# Shaping a minibinder for an MJ1316 domain

A phenylalanine on a loop, with a histidine on a helix nearby, marks the site considered here. The target is the MJ1316 RNA cyclic group end recognition domain-containing protein from Methanocella, and the binder is a 64-residue miniprotein. All structures and binding outcomes here are predicted by computer, not measured in a laboratory.

Target sequence: MVTPRDVLNRLKWKEGESIGEATVFYVHRGAPGDSKAISGADIVDLGGFCFELNTGTCIPYHRVYKITYRGRTVFERYKKRADERGI

Starting binder: SIEALMEALALFINRNFGVDANDVRQFLRELRGEGASRQDIIEEFREFFREYGSEAQLQEVLSQ

Modelled complex:
Amino acid sequence: MVTPRDVLNRLKWKEGESIGEATVFYVHRGAPGDSKAISGADIVDLGGFCFELNTGTCIPYHRVYKITYRGRTVFERYKKRADERGI
Amino acid sequence: SIEALMEALALFINRNFGVDANDVRQFLRELRGEGASRQDIIEEFREFFREYGSEAQLQEVLSQ
């Protein structure tokens, strides 16, 4: 099963790939649409639970619902929202 | 307490998934800095366990 962590590690370490050309979309409560997008260029560390941004923020992989790379979707799953928790 | 839950989560995830407990602690500190309640933390990690583990594992942490 392919995970966001697997995709990002592949883009970081595989020859010919560049994590800086990826966009990562993740769930963030309080943001418009409960979503944020960041450039892979802003990622400074790919940890076991979360990835760290150059701002020091740690984003857990389970919040990631889409990754695009050079304009193509390379990871996507259903975005989970607060309205799905409260039922 | 909320601090006890946070530490239990970090240790449980380290033990059961091999994840550095400090990565979990860092995320939890950021979540608390944003005003997360105990229930908010539980719901966040329910999403984690739904995807990477099981609901039973969450219940095990909560029983500590």

Each trial makes swaps in the current lead, the best binder so far. They carry forward only if the variant becomes the new lead.

## The third helix and the target's histidine

Binder Glu51 forms a salt bridge with target Arg77, so what happens when Glu51Ile removes its charge? The design ranks far better and becomes the current lead. Ile51 packs against target His62 and Arg77, and binder Glu47 also settles against that histidine, although binder Asp40 loses its salt bridge to target Arg29. Close packing seems to be worth more here than a charge pair.

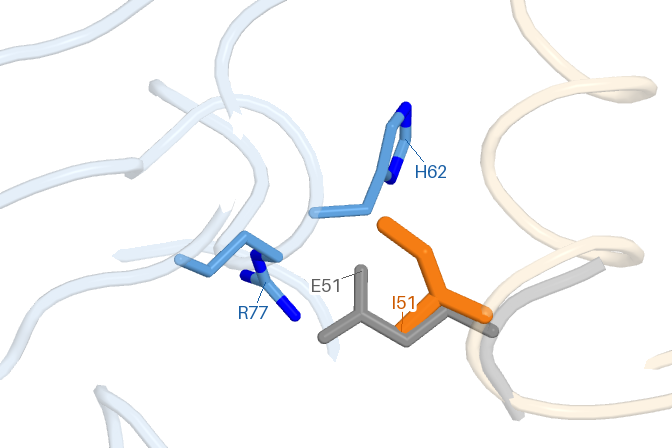
Glu51Ile is shown with the old side chain in gray, the new one in orange, and target His62 and Arg77 in blue. Throughout, dashed lines are the polar contacts of just the one model drawn; the text follows the consensus of the predictions, so the two can differ.

Binder Glu44 packs against and hydrogen-bonds to target His62 and forms a salt bridge with target Arg63, while binder Phe48 rests on target Phe49 and His62. What do Glu44Tyr and Phe48Thr do together? The variant ranks far worse, and no reliable binding arrangement emerges. Losing the charge, the aromatic packing or both could be responsible.

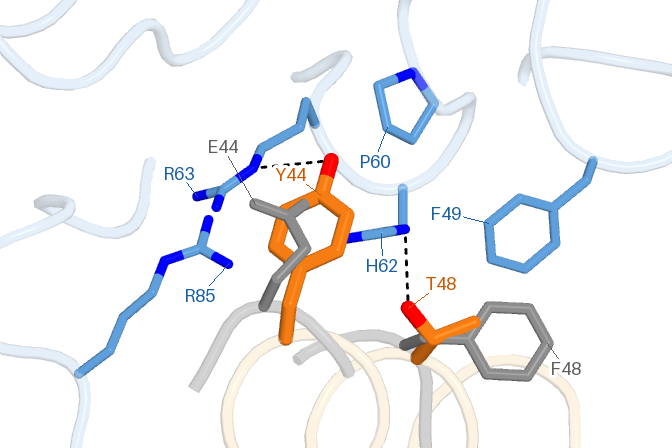
Glu44Tyr and Phe48Thr appear with target Phe49, Pro60, His62 and Arg63.

## Along the target's loop, strands and helix

Binder Val19 touches target Phe49, and binder Gln26 only grazes target Cys58. How does the design fare with Val19Ile and Gln26Arg? It ranks better, and both swaps are kept. Ile19 reaches target Gly48 as well as Phe49, while Arg26 lies against target Cys58 and Glu52, forming a salt bridge with the latter. Either larger side chain could account for the gain.

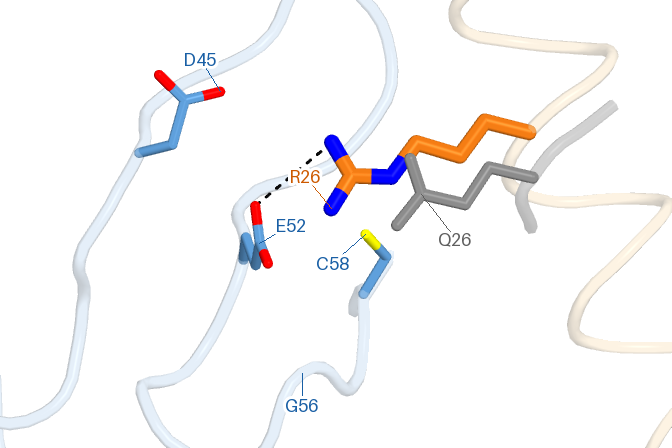
Gln26Arg is drawn with target Asp45, Glu52, Gly56 and Cys58.

Binder Glu30 lies on target Thr57 and Cys58 and hydrogen-bonds to the cysteine's backbone, while binder Ile51 rests on target His62 and Arg77. What comes of Glu30Leu with Ile51Gln? The pair ranks better and joins the current lead. Leu30 keeps the packing without the hydrogen bond. Gln51 keeps its packing and adds hydrogen bonds to target Arg77 and the backbone of target His62, and binder Glu47 gains a salt bridge to that arginine. This polar network plausibly drives the improvement, though neither swap is tested alone.

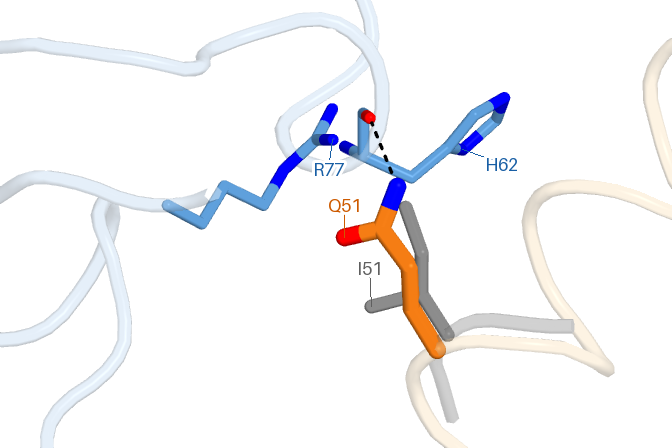
Ile51Gln is seen beside target His62 and Arg77.

## Around target His62 and Phe49

How does Glu44Leu alone affect the binder, given that the glutamate bonds to target His62 and Arg63? The result ranks far worse. Leu44 keeps a backbone hydrogen bond to target His62 and touches it and target Ile87, but the side-chain hydrogen bond and salt bridge vanish. Binder Glu47 switches from target Arg77 to Arg63. A hydrocarbon apparently cannot replace the glutamate's polar interactions.

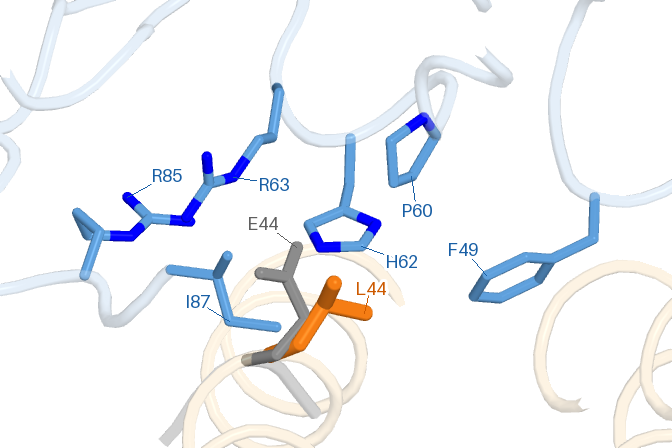
Glu44Leu is shown among target Phe49, His62, Arg63 and Ile87.

Binder Asp23 hydrogen-bonds to the backbone of target Gly48. What if Asp23Val accompanies Glu44Trp, at the position facing target His62 and Arg63? This design ranks far worse and cannot be placed on the target with confidence. Both swaps remove polar contacts, and tryptophan may also crowd the site, but their effects cannot be separated.

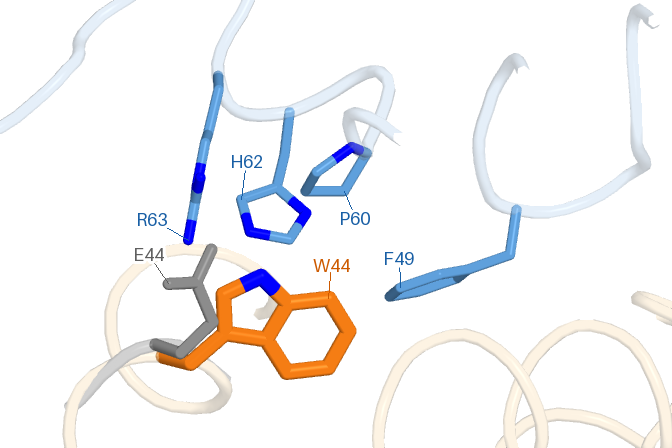
Glu44Trp, with the variant laid onto the earlier design's pose, appears with target Phe49, Pro60, His62 and Arg63.

Binder Ile19 covers target Gly48 and Phe49, whereas binder Leu31 hardly reaches target Arg63. Where do Ile19Arg and Leu31Phe leave the design? It ranks worse. Arg19 retains only the glycine contact and Phe31 remains marginal, although binder Asp23 gains packing against target Gly47 and Phe49. Lost hydrophobic cover at position 19 is one likely cause.

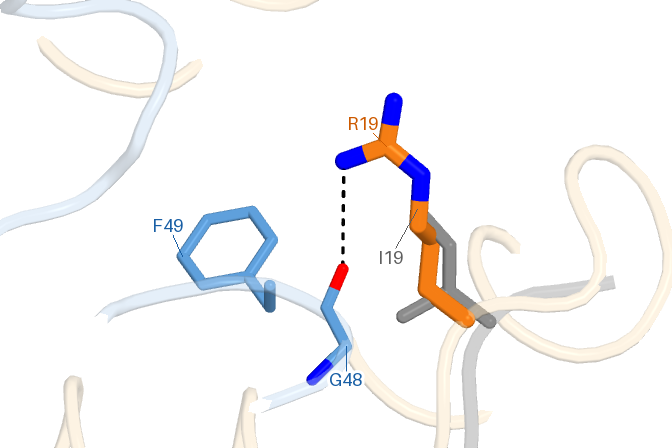
Ile19Arg is drawn next to target Gly48 and Phe49.

Suppose Ile19Val shortens the side chain on target Gly48 and Phe49, while Glu44His replaces the partner of target His62 and Arg63. What follows? The pair ranks far worse, with no dependable bound structure. Valine served at position 19 in earlier leads, so suspicion falls mainly on the histidine, which offers the arginine no negative charge.

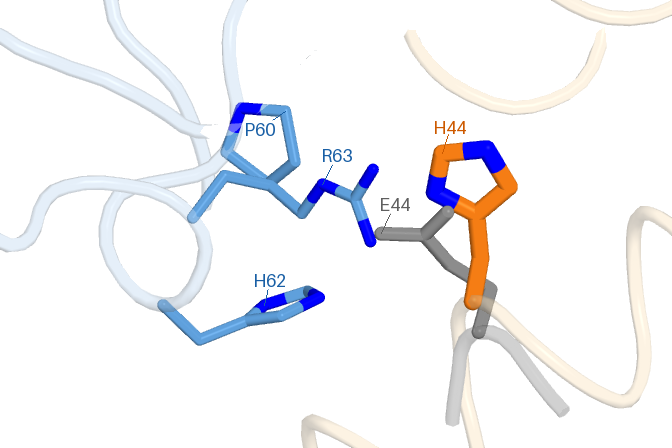
Glu44His is pictured with target Pro60, His62 and Arg63.

Binder Phe48 sets its ring against target Phe49 and His62. What is the effect of Phe48Ile, which keeps the position hydrophobic? The design ranks far worse. Ile48 touches the same residues, but the binder shifts: its Ile19 and Asp23 lose their contacts with target Gly48, and its Val24 leaves target Phe49. The broad, flat ring probably helps seat the whole binder.

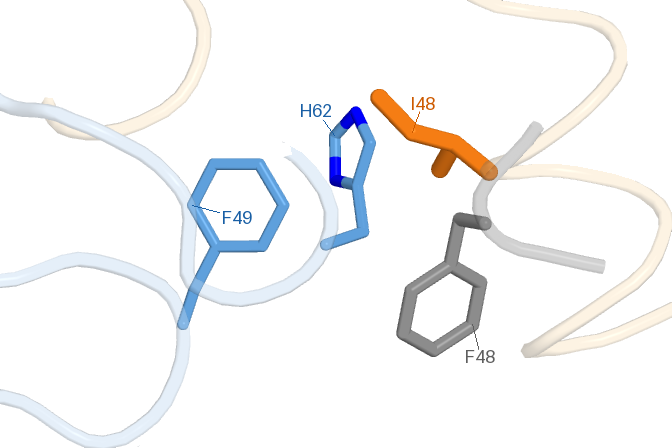
Phe48Ile is shown with target Phe49 and His62.

Ile19Glu puts a charge where isoleucine meets target Gly48 and Phe49, and Glu44Asp shortens the acid bonded to target His62 and Arg63. How do they fare together? They rank far worse. Glu19 keeps its packing and adds a salt bridge to target Arg5 and a hydrogen bond to the backbone of target Phe49. Asp44 still bonds to both partners but no longer packs against the histidine. The binder shifts, losing hydrogen bonds to the backbone at target Gly48 and His62, which suggests that the new bonds come at the expense of overall fit.

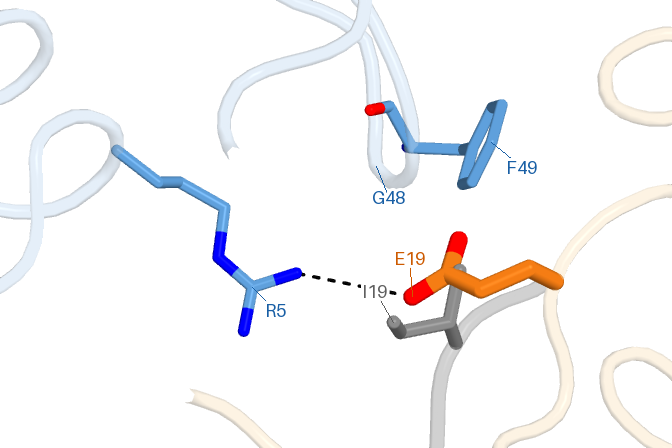
Ile19Glu appears with target Arg5, Gly48 and Phe49.

Binder Tyr52 leans on target His62, which binder Glu44 also engages along with target Arg63. What do Glu44Ala and Tyr52Thr bring? The variant ranks far worse, and its position on the target is uncertain. Trimming both side chains presumably leaves the histidine with too little support.

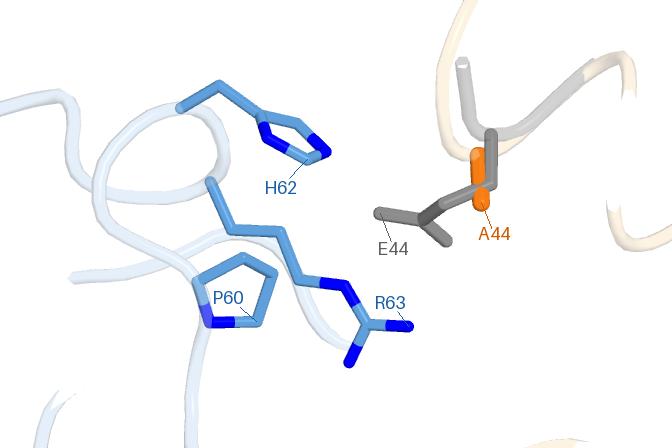
Glu44Ala, with the variant laid onto the earlier design's pose, is drawn with target Pro60, His62 and Arg63.

## The second helix and its neighbors

Binder Leu30 rests on target Thr57 and Cys58. What does Leu30Gln change? The design ranks better and takes over as the current lead. Gln30 keeps the packing and restores the hydrogen bond to the backbone of target Cys58. Elsewhere, binder Phe27 gains contact with target Arg63, and binder Tyr52 with target Met1. Glutamine seems to suit this strand because it can both lie along it and bond to it.

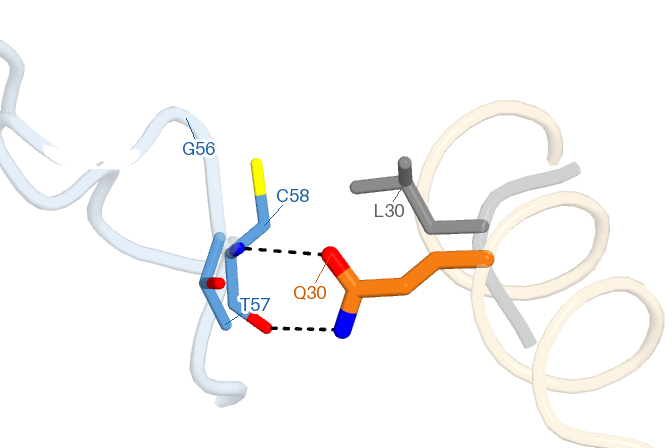
Leu30Gln is seen with target Gly56, Thr57 and Cys58.

Binder Phe27 nestles against target Phe49, Pro60 and Arg63. What happens when Phe27Asp offers that arginine an acid? The swap ranks far worse. Asp27 does form the salt bridge, and it hydrogen-bonds to target His62, but the binder moves and loses contacts with target Gly48 and Thr57. The ring's packing on the phenylalanine and proline likely matters more than the added charge pair.

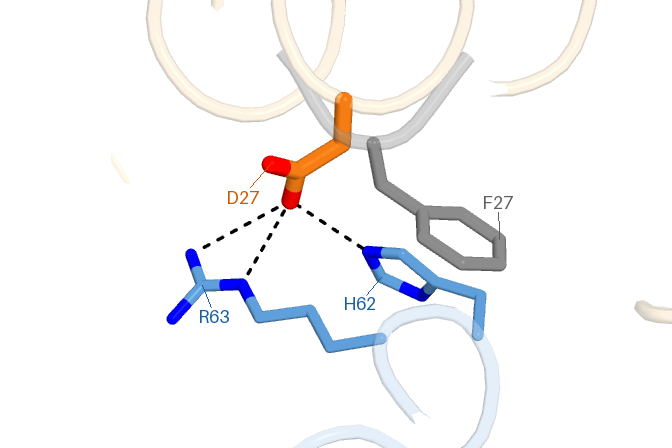
Phe27Asp, with the old binder laid onto the new pose, appears with target His62 and Arg63.

Binder Ile19 and Val24 both press on target Phe49, and the isoleucine also meets target Gly48. How do the more polar Ile19Gln and Val24Thr compare? Together they rank far worse. Gln19 touches only the glycine, and Thr24 scarcely brushes the phenylalanine. That ring appears to need hydrophobic neighbors.

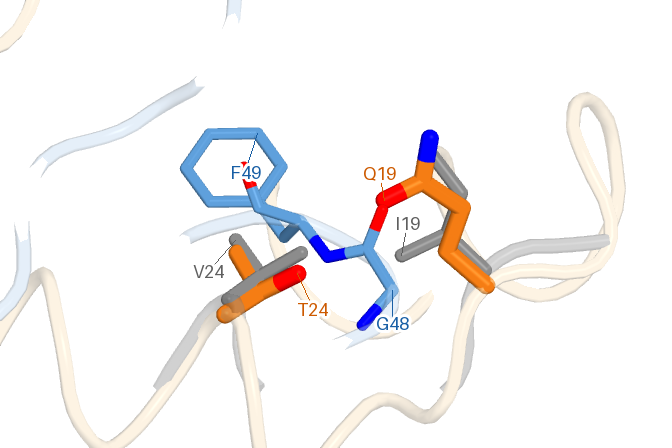
Ile19Gln and Val24Thr are shown with target Gly48 and Phe49.

Binder Asp23 bonds to the backbone of target Gly48, and binder Phe45 touches target Phe49. What results from Asp23Leu with Phe45Val? The design ranks worse. Leu23 trades the hydrogen bond for packing against target Gly47, Val45 makes no lasting contact, and binder Gln51 loses its hydrogen bond to target Arg77. Any of these losses might contribute.

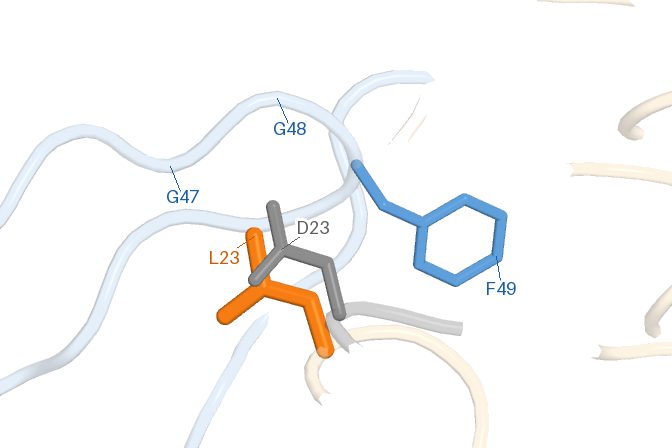
Asp23Leu is drawn with target Gly47, Gly48 and Phe49.

## The edges of the site

Binder Gln30 spans target Thr57 and Cys58, while binder Tyr52 meets target Met1 and His62. Where do Gln30Ser and Tyr52Leu land? They rank far worse. Neither new side chain stays in contact with the target, and binder Glu47 loses its salt bridge to target Arg77. Both replacements are probably too short to reach.

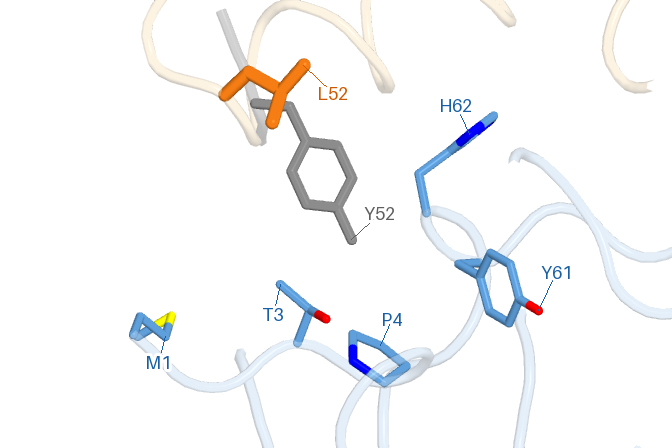
Tyr52Leu appears with target Met1, Thr3, Pro4, Tyr61 and His62.

Binder Arg50 sits near another positive charge, target Arg77. What does Arg50Gln do? The variant ranks about the same, so the current lead keeps its arginine. Gln50 removes the like-charge pairing but finds no steady contact, suggesting that any repulsion costs little.

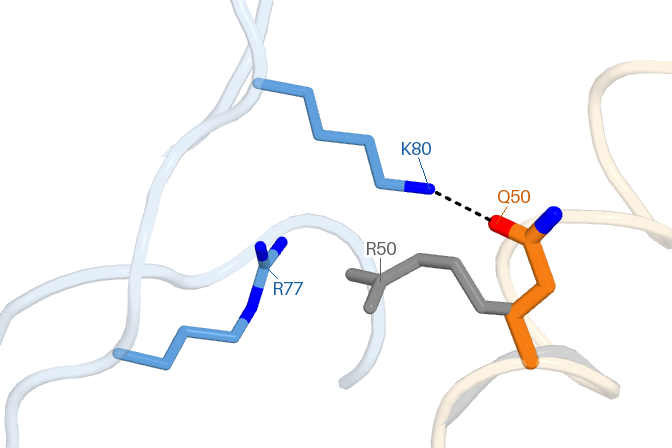
Arg50Gln is pictured with target Arg77 and Lys80.

Binder Phe27 touches target Phe49, Pro60 and Arg63, while binder Glu47 rests on target His62 and pairs with target Arg77. What about Phe27Tyr with Glu47Arg? The combination ranks far worse. Tyr27 keeps the phenylalanine and proline contacts but loses the arginine, and Arg47 gives up both of the glutamate's contacts and lies near target Arg29. The charge reversal is a plausible cause, though the added hydroxyl may share the blame.

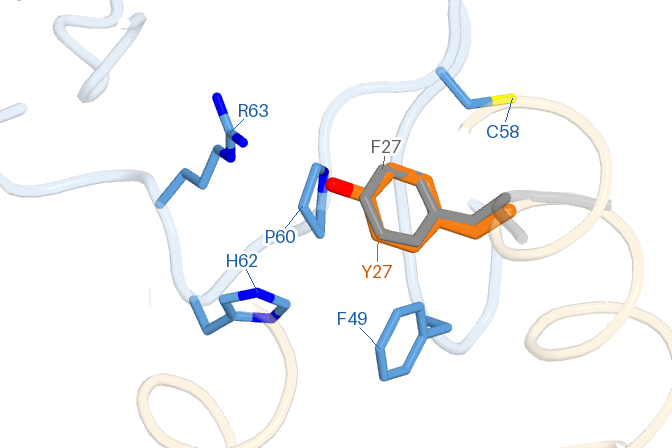
Phe27Tyr is shown with target Phe49, Cys58, Pro60, His62 and Arg63.

## The whole interface

The best design is the lead produced by Leu30Gln. It differs from the start by Val19Ile, Gln26Arg, Glu30Gln and Glu51Gln, ranks far better than the start, and has a confidently predicted interface.

Final binder: SIEALMEALALFINRNFGIDANDVRRFLRQLRGEGASRQDIIEEFREFFRQYGSEAQLQEVLSQ

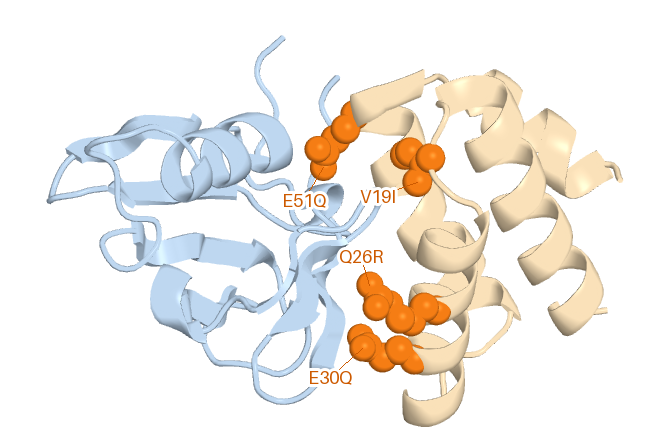
The final complex shows the target in pale blue and the binder in pale orange, with side chains that differ from the start as orange spheres.

The predictions favor a hydrophobic cradle for target Phe49, built from binder Ile19, Val24, Phe27, Phe45 and Phe48. Single swaps support the rings at 27 and 48 most directly. Beside this cradle, they favor glutamate at binder position 44, with the charge and reach to engage target His62 and Arg63. Every variant that replaces it ranks far worse.

Around that core, the favored binder has glutamine at 30 and 51, each packing and hydrogen-bonding to the target's backbone. On the weaker evidence of paired swaps, it also has Asp23 for the backbone of target Gly48, Arg26 for target Glu52, Glu47 for target Arg77 and Tyr52 for target His62. Binder position 50 accepts either arginine or glutamine.

The predictions argue against polar side chains in the cradle, smaller replacements for its aromatic rings, and new salt bridges that come at the cost of the binder's overall fit.